Researcher: The target is a thioesterase domain-containing protein from Mycobacteriaceae. Its sequence is: MSHDGSAPDAAWWHPASDQDADWLTWANALPYCRDLGLVCVELNVDSATFRMERSTLTPNPNGAVNGGTVAAAADQIMGALTMRQSDKGLLPATGSLHIQFHRPAGAPLTFRATVLGGGRRTKFVEVVVEDRNGDRCATSQGTMIAGGSSGPPLPSS

The starting 64-residue minibinder is: MRYPKRYEIVLESGDKTVVIRFDRDDNDNVSDIFIRFSRIFDSFSAEDDSSVVSITLRRIEDDD

In silico complex, binder last:
Amino acid sequence: MSHDGSAPDAAWWHPASDQDADWLTWANALPYCRDLGLVCVELNVDSATFRMERSTLTPNPNGAVNGGTVAAAADQIMGALTMRQSDKGLLPATGSLHIQFHRPAGAPLTFRATVLGGGRRTKFVEVVVEDRNGDRCATSQGTMIAGGSSGPPLPSS
Amino acid sequence: MRYPKRYEIVLESGDKTVVIRFDRDDNDNVSDIFIRFSRIFDSFSAEDDSSVVSITLRRIEDDD
Repeated sequence: MSHDGSAPDAAWWHPASDQDADWLTWANALPYCRDLGLVCVELNVDSATFRMERSTLTPNPNGAVNGGTVAAAADQIMGALTMRQSDKGLLPATGSLHIQFHRPAGAPLTFRATVLGGGRRTKFVEVVVEDRNGDRCATSQGTMIAGGSSGPPLPSS
Repeated sequence: MRYPKRYEIVLESGDKTVVIRFDRDDNDNVSDIFIRFSRIFDSFSAEDDSSVVSITLRRIEDDD
């Protein structure tokens, strides 16, 4: 899985401005979102919505998105929302994440993320996963740590 | 370089609980661990008519 690999441009690690449209563009350029088949529909200050039209990874035998894929997506989404909640250039780290699976995750999936609370360095984020019929198929909560390592150097102006 | 970060992942499936502890570079993406371990567990569980009902990942307290 190629996350940061070889030399992604620094521009994708933070949006061009704090406008919602620039955050949306930034989120959709993230390599992990592409690898998981996630498309960001909305990335606000306190909430986000992502869709997964289909699993890019092997689904379960019944055709549902694998629970590990759903968990990986939830983790990435929590990170993206934490990034918007953090000072510029700080990358989030996952302190903890719990996810419960209630029913098969029949794609397309909608992931709805909400900041539940926290402080400057710690964000509590919830992700609710809805299947193609709008039924809740998974719920997740995580504790995200804002910062931890610097992003790549900003480009010279 | 810092020491690797320590993690624990717990998978619940039916009557089974699987606990795996591991180290990851702090630059590594931990999201792929959900995929890797869940698929291993699901592979074994397919024989027992069980499915994963929850996954918990946490970073074990260890100073950076």

What does the site look like?

Modeller: The binder's third strand pairs with the target's strand from Gly95 to Phe101, while its helix lies against the target's helix from Gly67 to Gln76. All structures and mutation effects here come from computational prediction, not measurement. Each candidate is made from, and compared with, the best design so far, called the reference.

Researcher: What do Tyr7Leu, Val30Leu, Asp32Asn and Phe34Met do to the binder?

Modeller: They give a predicted loss. Phe34 touches the target's Gly68, Ala71, Ala72, Asp75 and Leu97, whereas methionine keeps only the alanines. Leu30 reaches target Thr94, but Asn32 loses target Met1 and the pose shifts. The broad ring may fill this surface better.

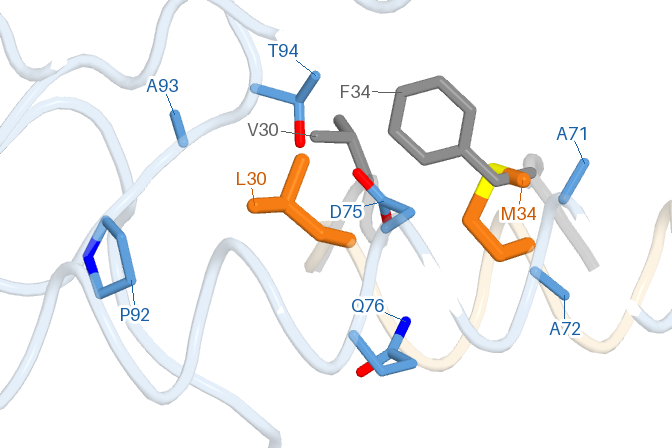
Phe34Met and Val30Leu, old side chains gray and new ones orange, near target Ala71, Ala72 and Thr94 in blue. Dashes in these pictures mark polar contacts in a single prediction; some don't hold up in repeat predictions, and the text doesn't count them.

Researcher: And Tyr7Arg, Val52Phe, Ser54Asn and Leu57Ile?

Modeller: That candidate ranks far worse and cannot be placed reliably. In the reference, Val52, Ser54 and Leu57 meet target Phe101, Gln100 and Leu97, respectively. Reshaping them together may disturb the strand pairing.

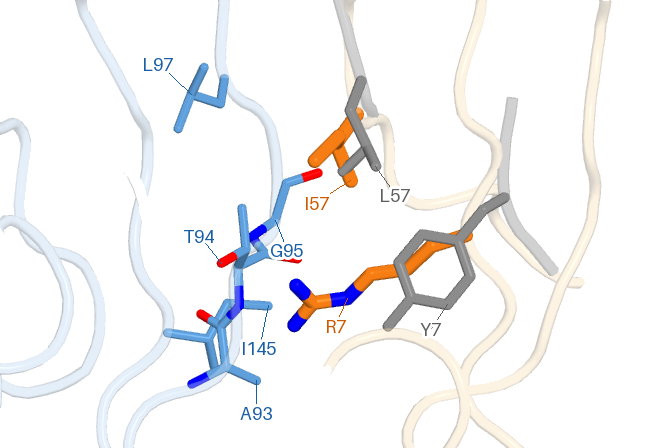
Leu57Ile and Tyr7Arg, overlaid on the reference pose near target Thr94 and Leu97.

Researcher: What about Tyr7Asp with Ser31Pro?

Modeller: Predicted binding is much weaker, with no dependable pose. Ser31 hydrogen-bonds to target Asp75 and Gln76. Proline lacks that hydroxyl and may distort the helix, though Tyr7Asp could also contribute.

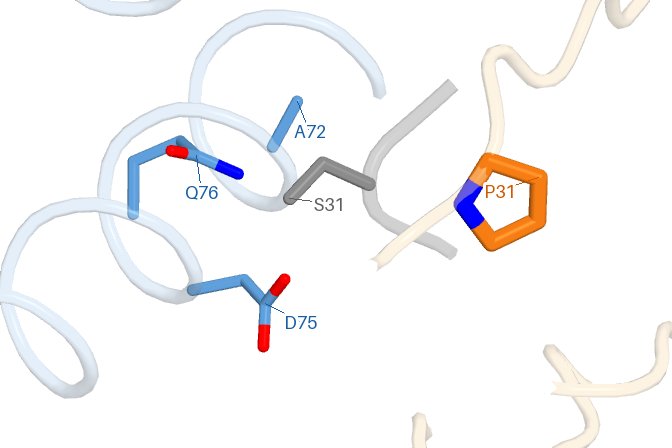
Ser31Pro, overlaid on the reference pose beside target Asp75 and Gln76.

Researcher: Phe34Glu and Arg59Lys?

Modeller: A large predicted loss, leaving the placement uncertain. Glutamate would put a negative charge against the target's alanines and near its Asp75, probably a poor exchange for the ring. Arg59 pairs with target Gly95 through its backbone, which lysine could in principle preserve.

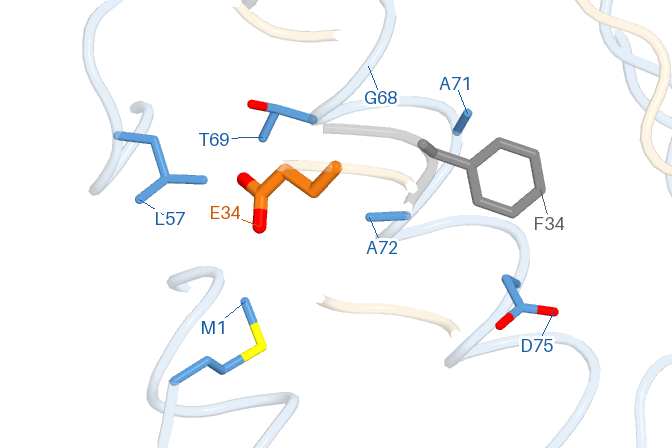
Phe34Glu, overlaid on the reference pose near target Ala71, Ala72 and Asp75.

Researcher: How do Phe34Ser and Ile55Asn fare?

Modeller: The modelled interface deteriorates sharply, and no clear arrangement emerges. Ile55 rests against target Ile99 and Phe101, while Phe34 covers the target's helix. Polar replacements probably strip hydrophobic contact from both patches.

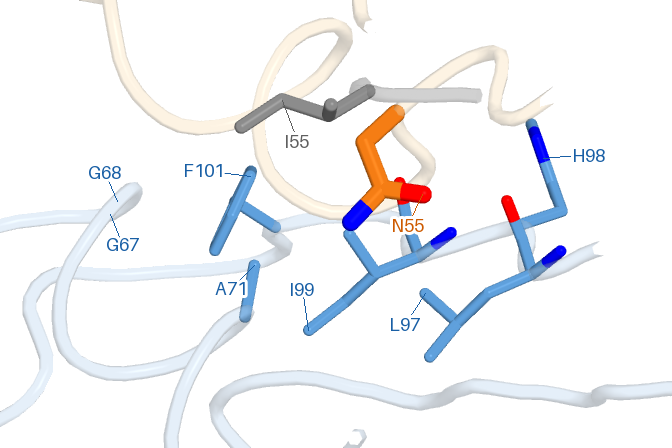
Ile55Asn, overlaid on the reference pose beside target Ile99 and Phe101.

Researcher: What about Pro4Ile, Asp26Glu, Ser38Asp and Ser51Gly?

Modeller: These are predicted to boost binding, and all four enter the reference. Ser38 hydrogen-bonds to the backbone of target Gly68. Asp38 keeps that bond, adds the backbone and side chain of target Thr69, and touches target Asn66. A carboxylate suits the free backbone NH groups at the start of a helix, which may explain part of the gain. Glu26 also newly bonds to target Ser150, while binder positions 4 and 51 make no lasting contact.

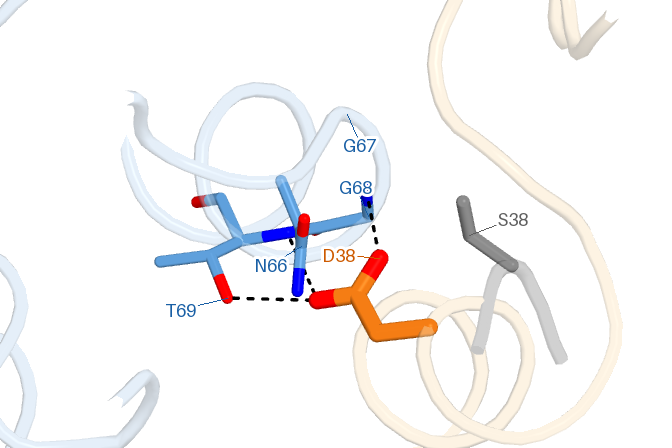
Ser38Asp beside target Asn66, Gly68 and Thr69, with the old binder overlaid on the new pose.

Researcher: From there, Val30Tyr, Asp38His, Leu57Gly and Arg58Met?

Modeller: The candidate ranks far worse, without a trustworthy pose. Histidine removes the carboxylate that bonds to target Gly68 and Thr69. Glycine drops the side chain touching target Thr94 and may loosen the binder's strand.

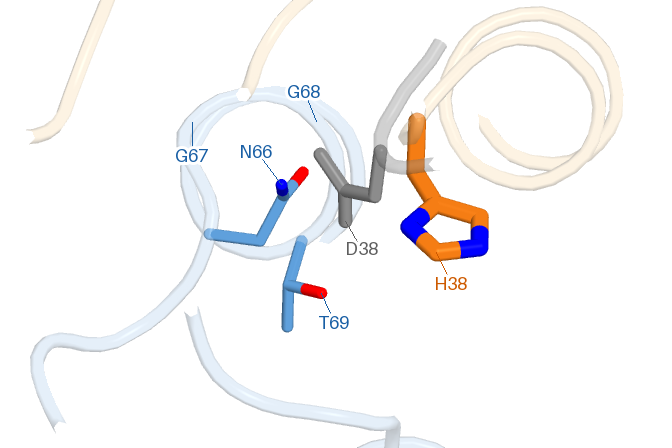
Asp38His near target Asn66, Gly68 and Thr69.

Researcher: Tyr7Phe with Leu57Phe?

Modeller: Predicted binding is far weaker. Phe57 retains leucine's contacts with target Thr94 and Leu97 and adds Ser96, while position 7 loses only a glancing touch. Elsewhere, the binder's Glu26 and Asn27 lose hydrogen bonds to the target's Ser149–Gly151 loop, so the bulkier ring may alter how the binder sits.

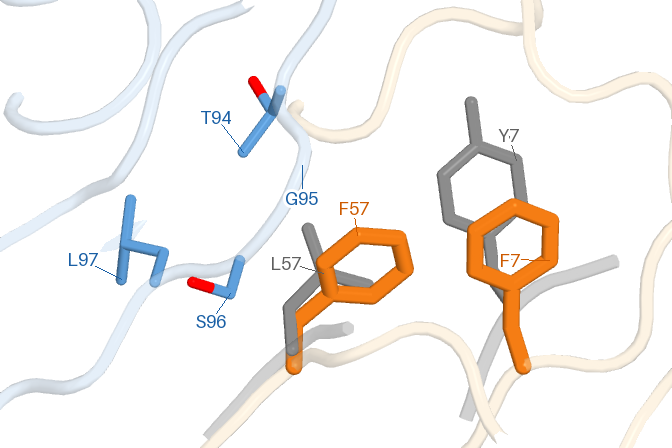
Leu57Phe and Tyr7Phe near target Thr94, Ser96 and Leu97.

Researcher: What comes of Glu26Asp, Phe44Pro, Ile55Leu and Arg59Asn?

Modeller: A large predicted loss, with the pose unresolved. Proline removes a ring that touches target Phe101 and His102, and leucine reshapes the contact with target Ile99. The shorter Asp26 and Asn59 may fail to reach target Ser150 and Gly148. These effects cannot be separated.

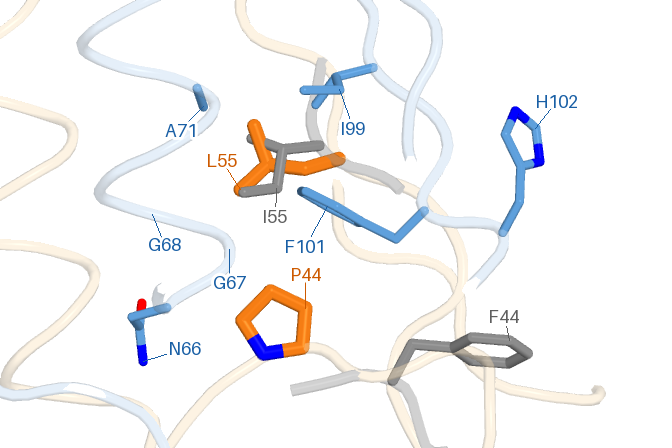
Ile55Leu and Phe44Pro near target Ile99, Phe101 and His102.

Researcher: And Asn29Gln with Leu57Ile?

Modeller: The pair ranks worse. Gln29 keeps the hydrogen bond to target Gln76 and gains contact with target Tyr32. Ile57 stays paired, but its side-chain contact moves from target Thr94 to Leu97. Binder Glu26 and Asn27 again lose bonds to the target's loop, which may outweigh the additions.

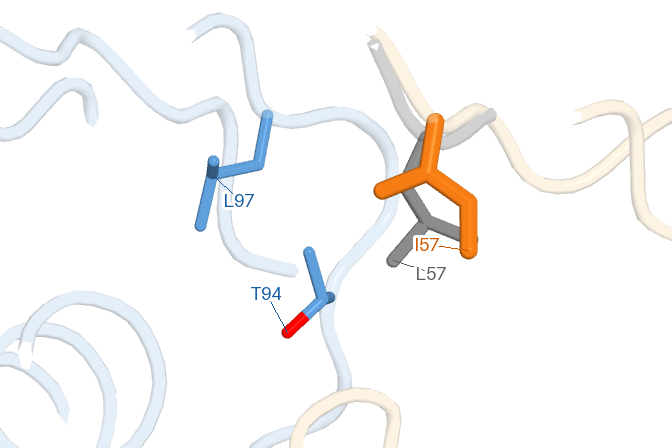
Leu57Ile beside target Thr94 and Leu97.

Researcher: Glu26Asp, Ile35Pro, Phe44Glu and Ser54Lys?

Modeller: They are predicted to diminish binding greatly, and the binder finds no reliable position. Ile35 nestles against the target's Leu57 and Ala72, and proline there probably disrupts the binder's helix. Glu44 also brings charge where a ring meets target Phe101.

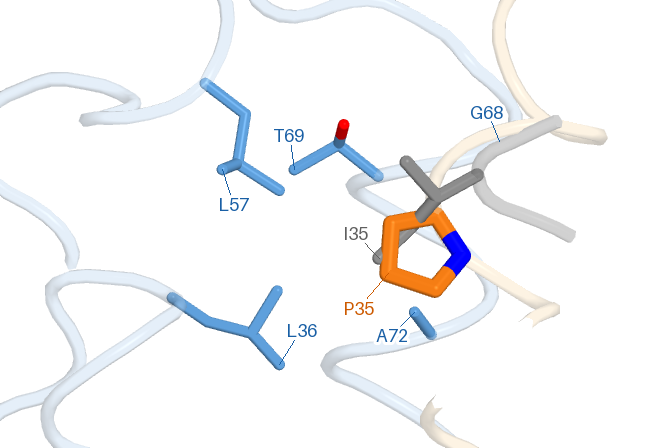
Ile35Pro, overlaid on the reference pose near target Leu57 and Ala72.

Researcher: What about Asn29Gln with Val53Ile?

Modeller: The modelled interface improves, making this the reference. Gln29 again adds target Tyr32 while holding Gln76, and Ile53 keeps valine's backbone bond to target Phe101. Binder Phe44 gains target Asn66 and Gly67, and binder Ser45 gains target Arg103, though contacts such as binder Ser54 with target Gln100 disappear. Since Gln29 also appears in a predicted loss, its value may depend on the accompanying mutation.

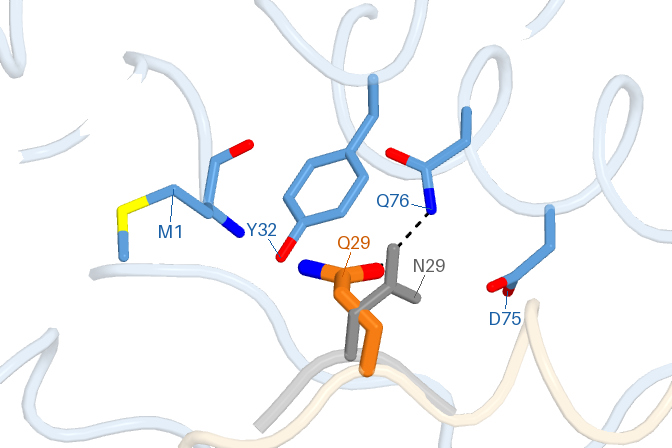
Asn29Gln near target Tyr32 and Gln76.

Researcher: How about Phe44Met and Glu47Asp?

Modeller: Predicted binding is much weaker. Met44 holds none of the ring's contacts with target Asn66, Gly67 and Phe101, and Asp47 loses the salt bridge to target Arg103. Both swaps look conservative, but shape and reach seem to matter in this binder loop.

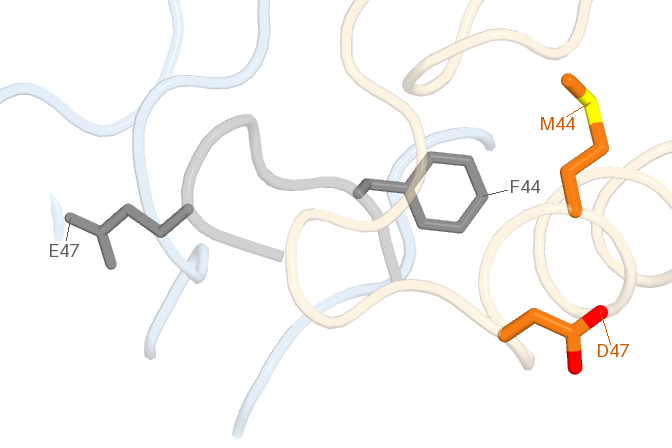
Phe44Met and Glu47Asp, with the old binder overlaid on the new pose and no target residue close enough to draw.

Researcher: Val18Lys and Asp42Gln?

Modeller: That ranks far worse. Neither position steadily touches the target before or after, so direct contacts don't explain it. The effect may be indirect, as binder Phe44 loses target Asn66 and binder Ser45 loses target Arg103.

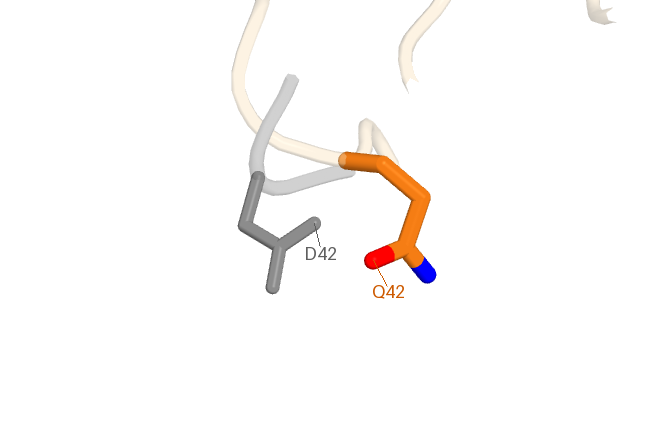
Asp42Gln, with no target residue near enough to show.

Researcher: What do Met1Pro, Arg2Lys, Phe44Met and Ile53Val give?

Modeller: A large predicted loss, with no credible placement. The binder's first two residues hardly engage the target, and valine at 53 supports strand pairing in earlier designs. Losing the Phe44 ring is therefore a plausible cause, though it is not isolated.

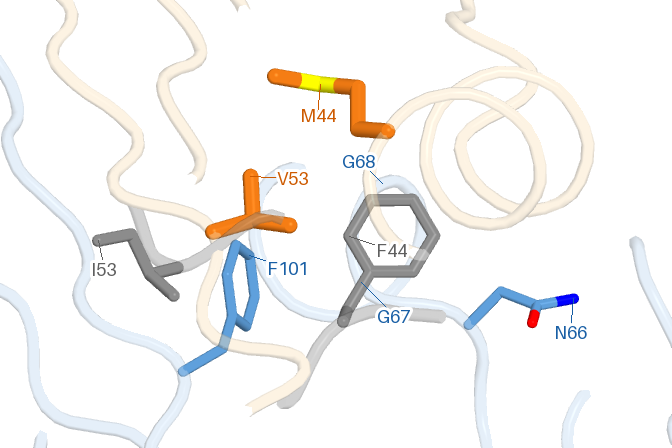
Phe44Met and Ile53Val, overlaid on the reference pose near target Asn66, Gly67 and Phe101.

Researcher: And Ile35Leu, Phe44Met, Leu57Ile and Arg59Lys?

Modeller: The modelled interface deteriorates greatly. Leu35 adds contact with target Leu36, but Met44 again disengages. Ile57 trades target Thr94 for Leu97, and Lys59 keeps its backbone pairing with target Gly95 while losing arginine's bond to target Gly148. Preserving the strand pairing is apparently not enough.

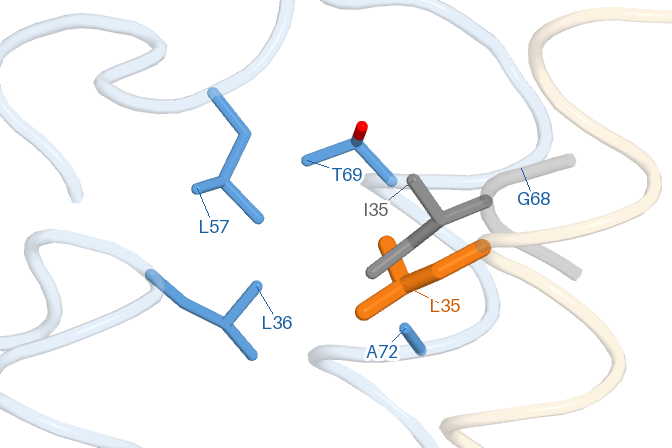
Ile35Leu near target Leu36, Leu57 and Ala72.

Researcher: Which design ranks best overall?

Modeller: The one carrying Pro4Ile, Asp26Glu, Asn29Gln, Ser38Asp, Ser51Gly and Val53Ile. It ranks far better than the start, and its interface is predicted with confidence. Its sequence is: MRYIKRYEIVLESGDKTVVIRFDRDENDQVSDIFIRFDRIFDSFSAEDDSGVISITLRRIEDDD

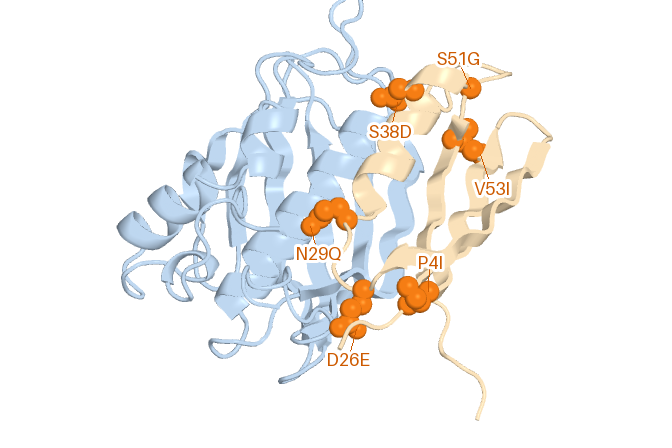
The final complex, with the target pale blue, the binder pale orange and side chains that differ from the start as orange spheres.

Researcher: So what does this target want from a binder?

Modeller: The predictions favor a strand whose residues 53, 55, 57 and 59 pair with the backbones of target Phe101, Ile99, Leu97 and Gly95, with hydrophobic Ile55 and Leu57 and a long Arg59. On the binder's helix, they favor a small hydrogen-bonding Ser31, aromatic Phe34, aliphatic Ile35 and an Asp38 carboxylate facing target Gly68 and Thr69. In the binder's loops, Glu26 and Asn27 bond to the target's Ser149–Gly151 stretch, Gln29 bridges target Tyr32 and Gln76, Phe44 sets a ring against target Phe101, and Glu47 reaches target Arg103.

They disfavor proline in the binder's helix, polar residues at 34 and 55, replacing Phe44 or Leu57, and shortening Glu26 or Glu47. Because every candidate combines mutations, each single-position preference remains an inference.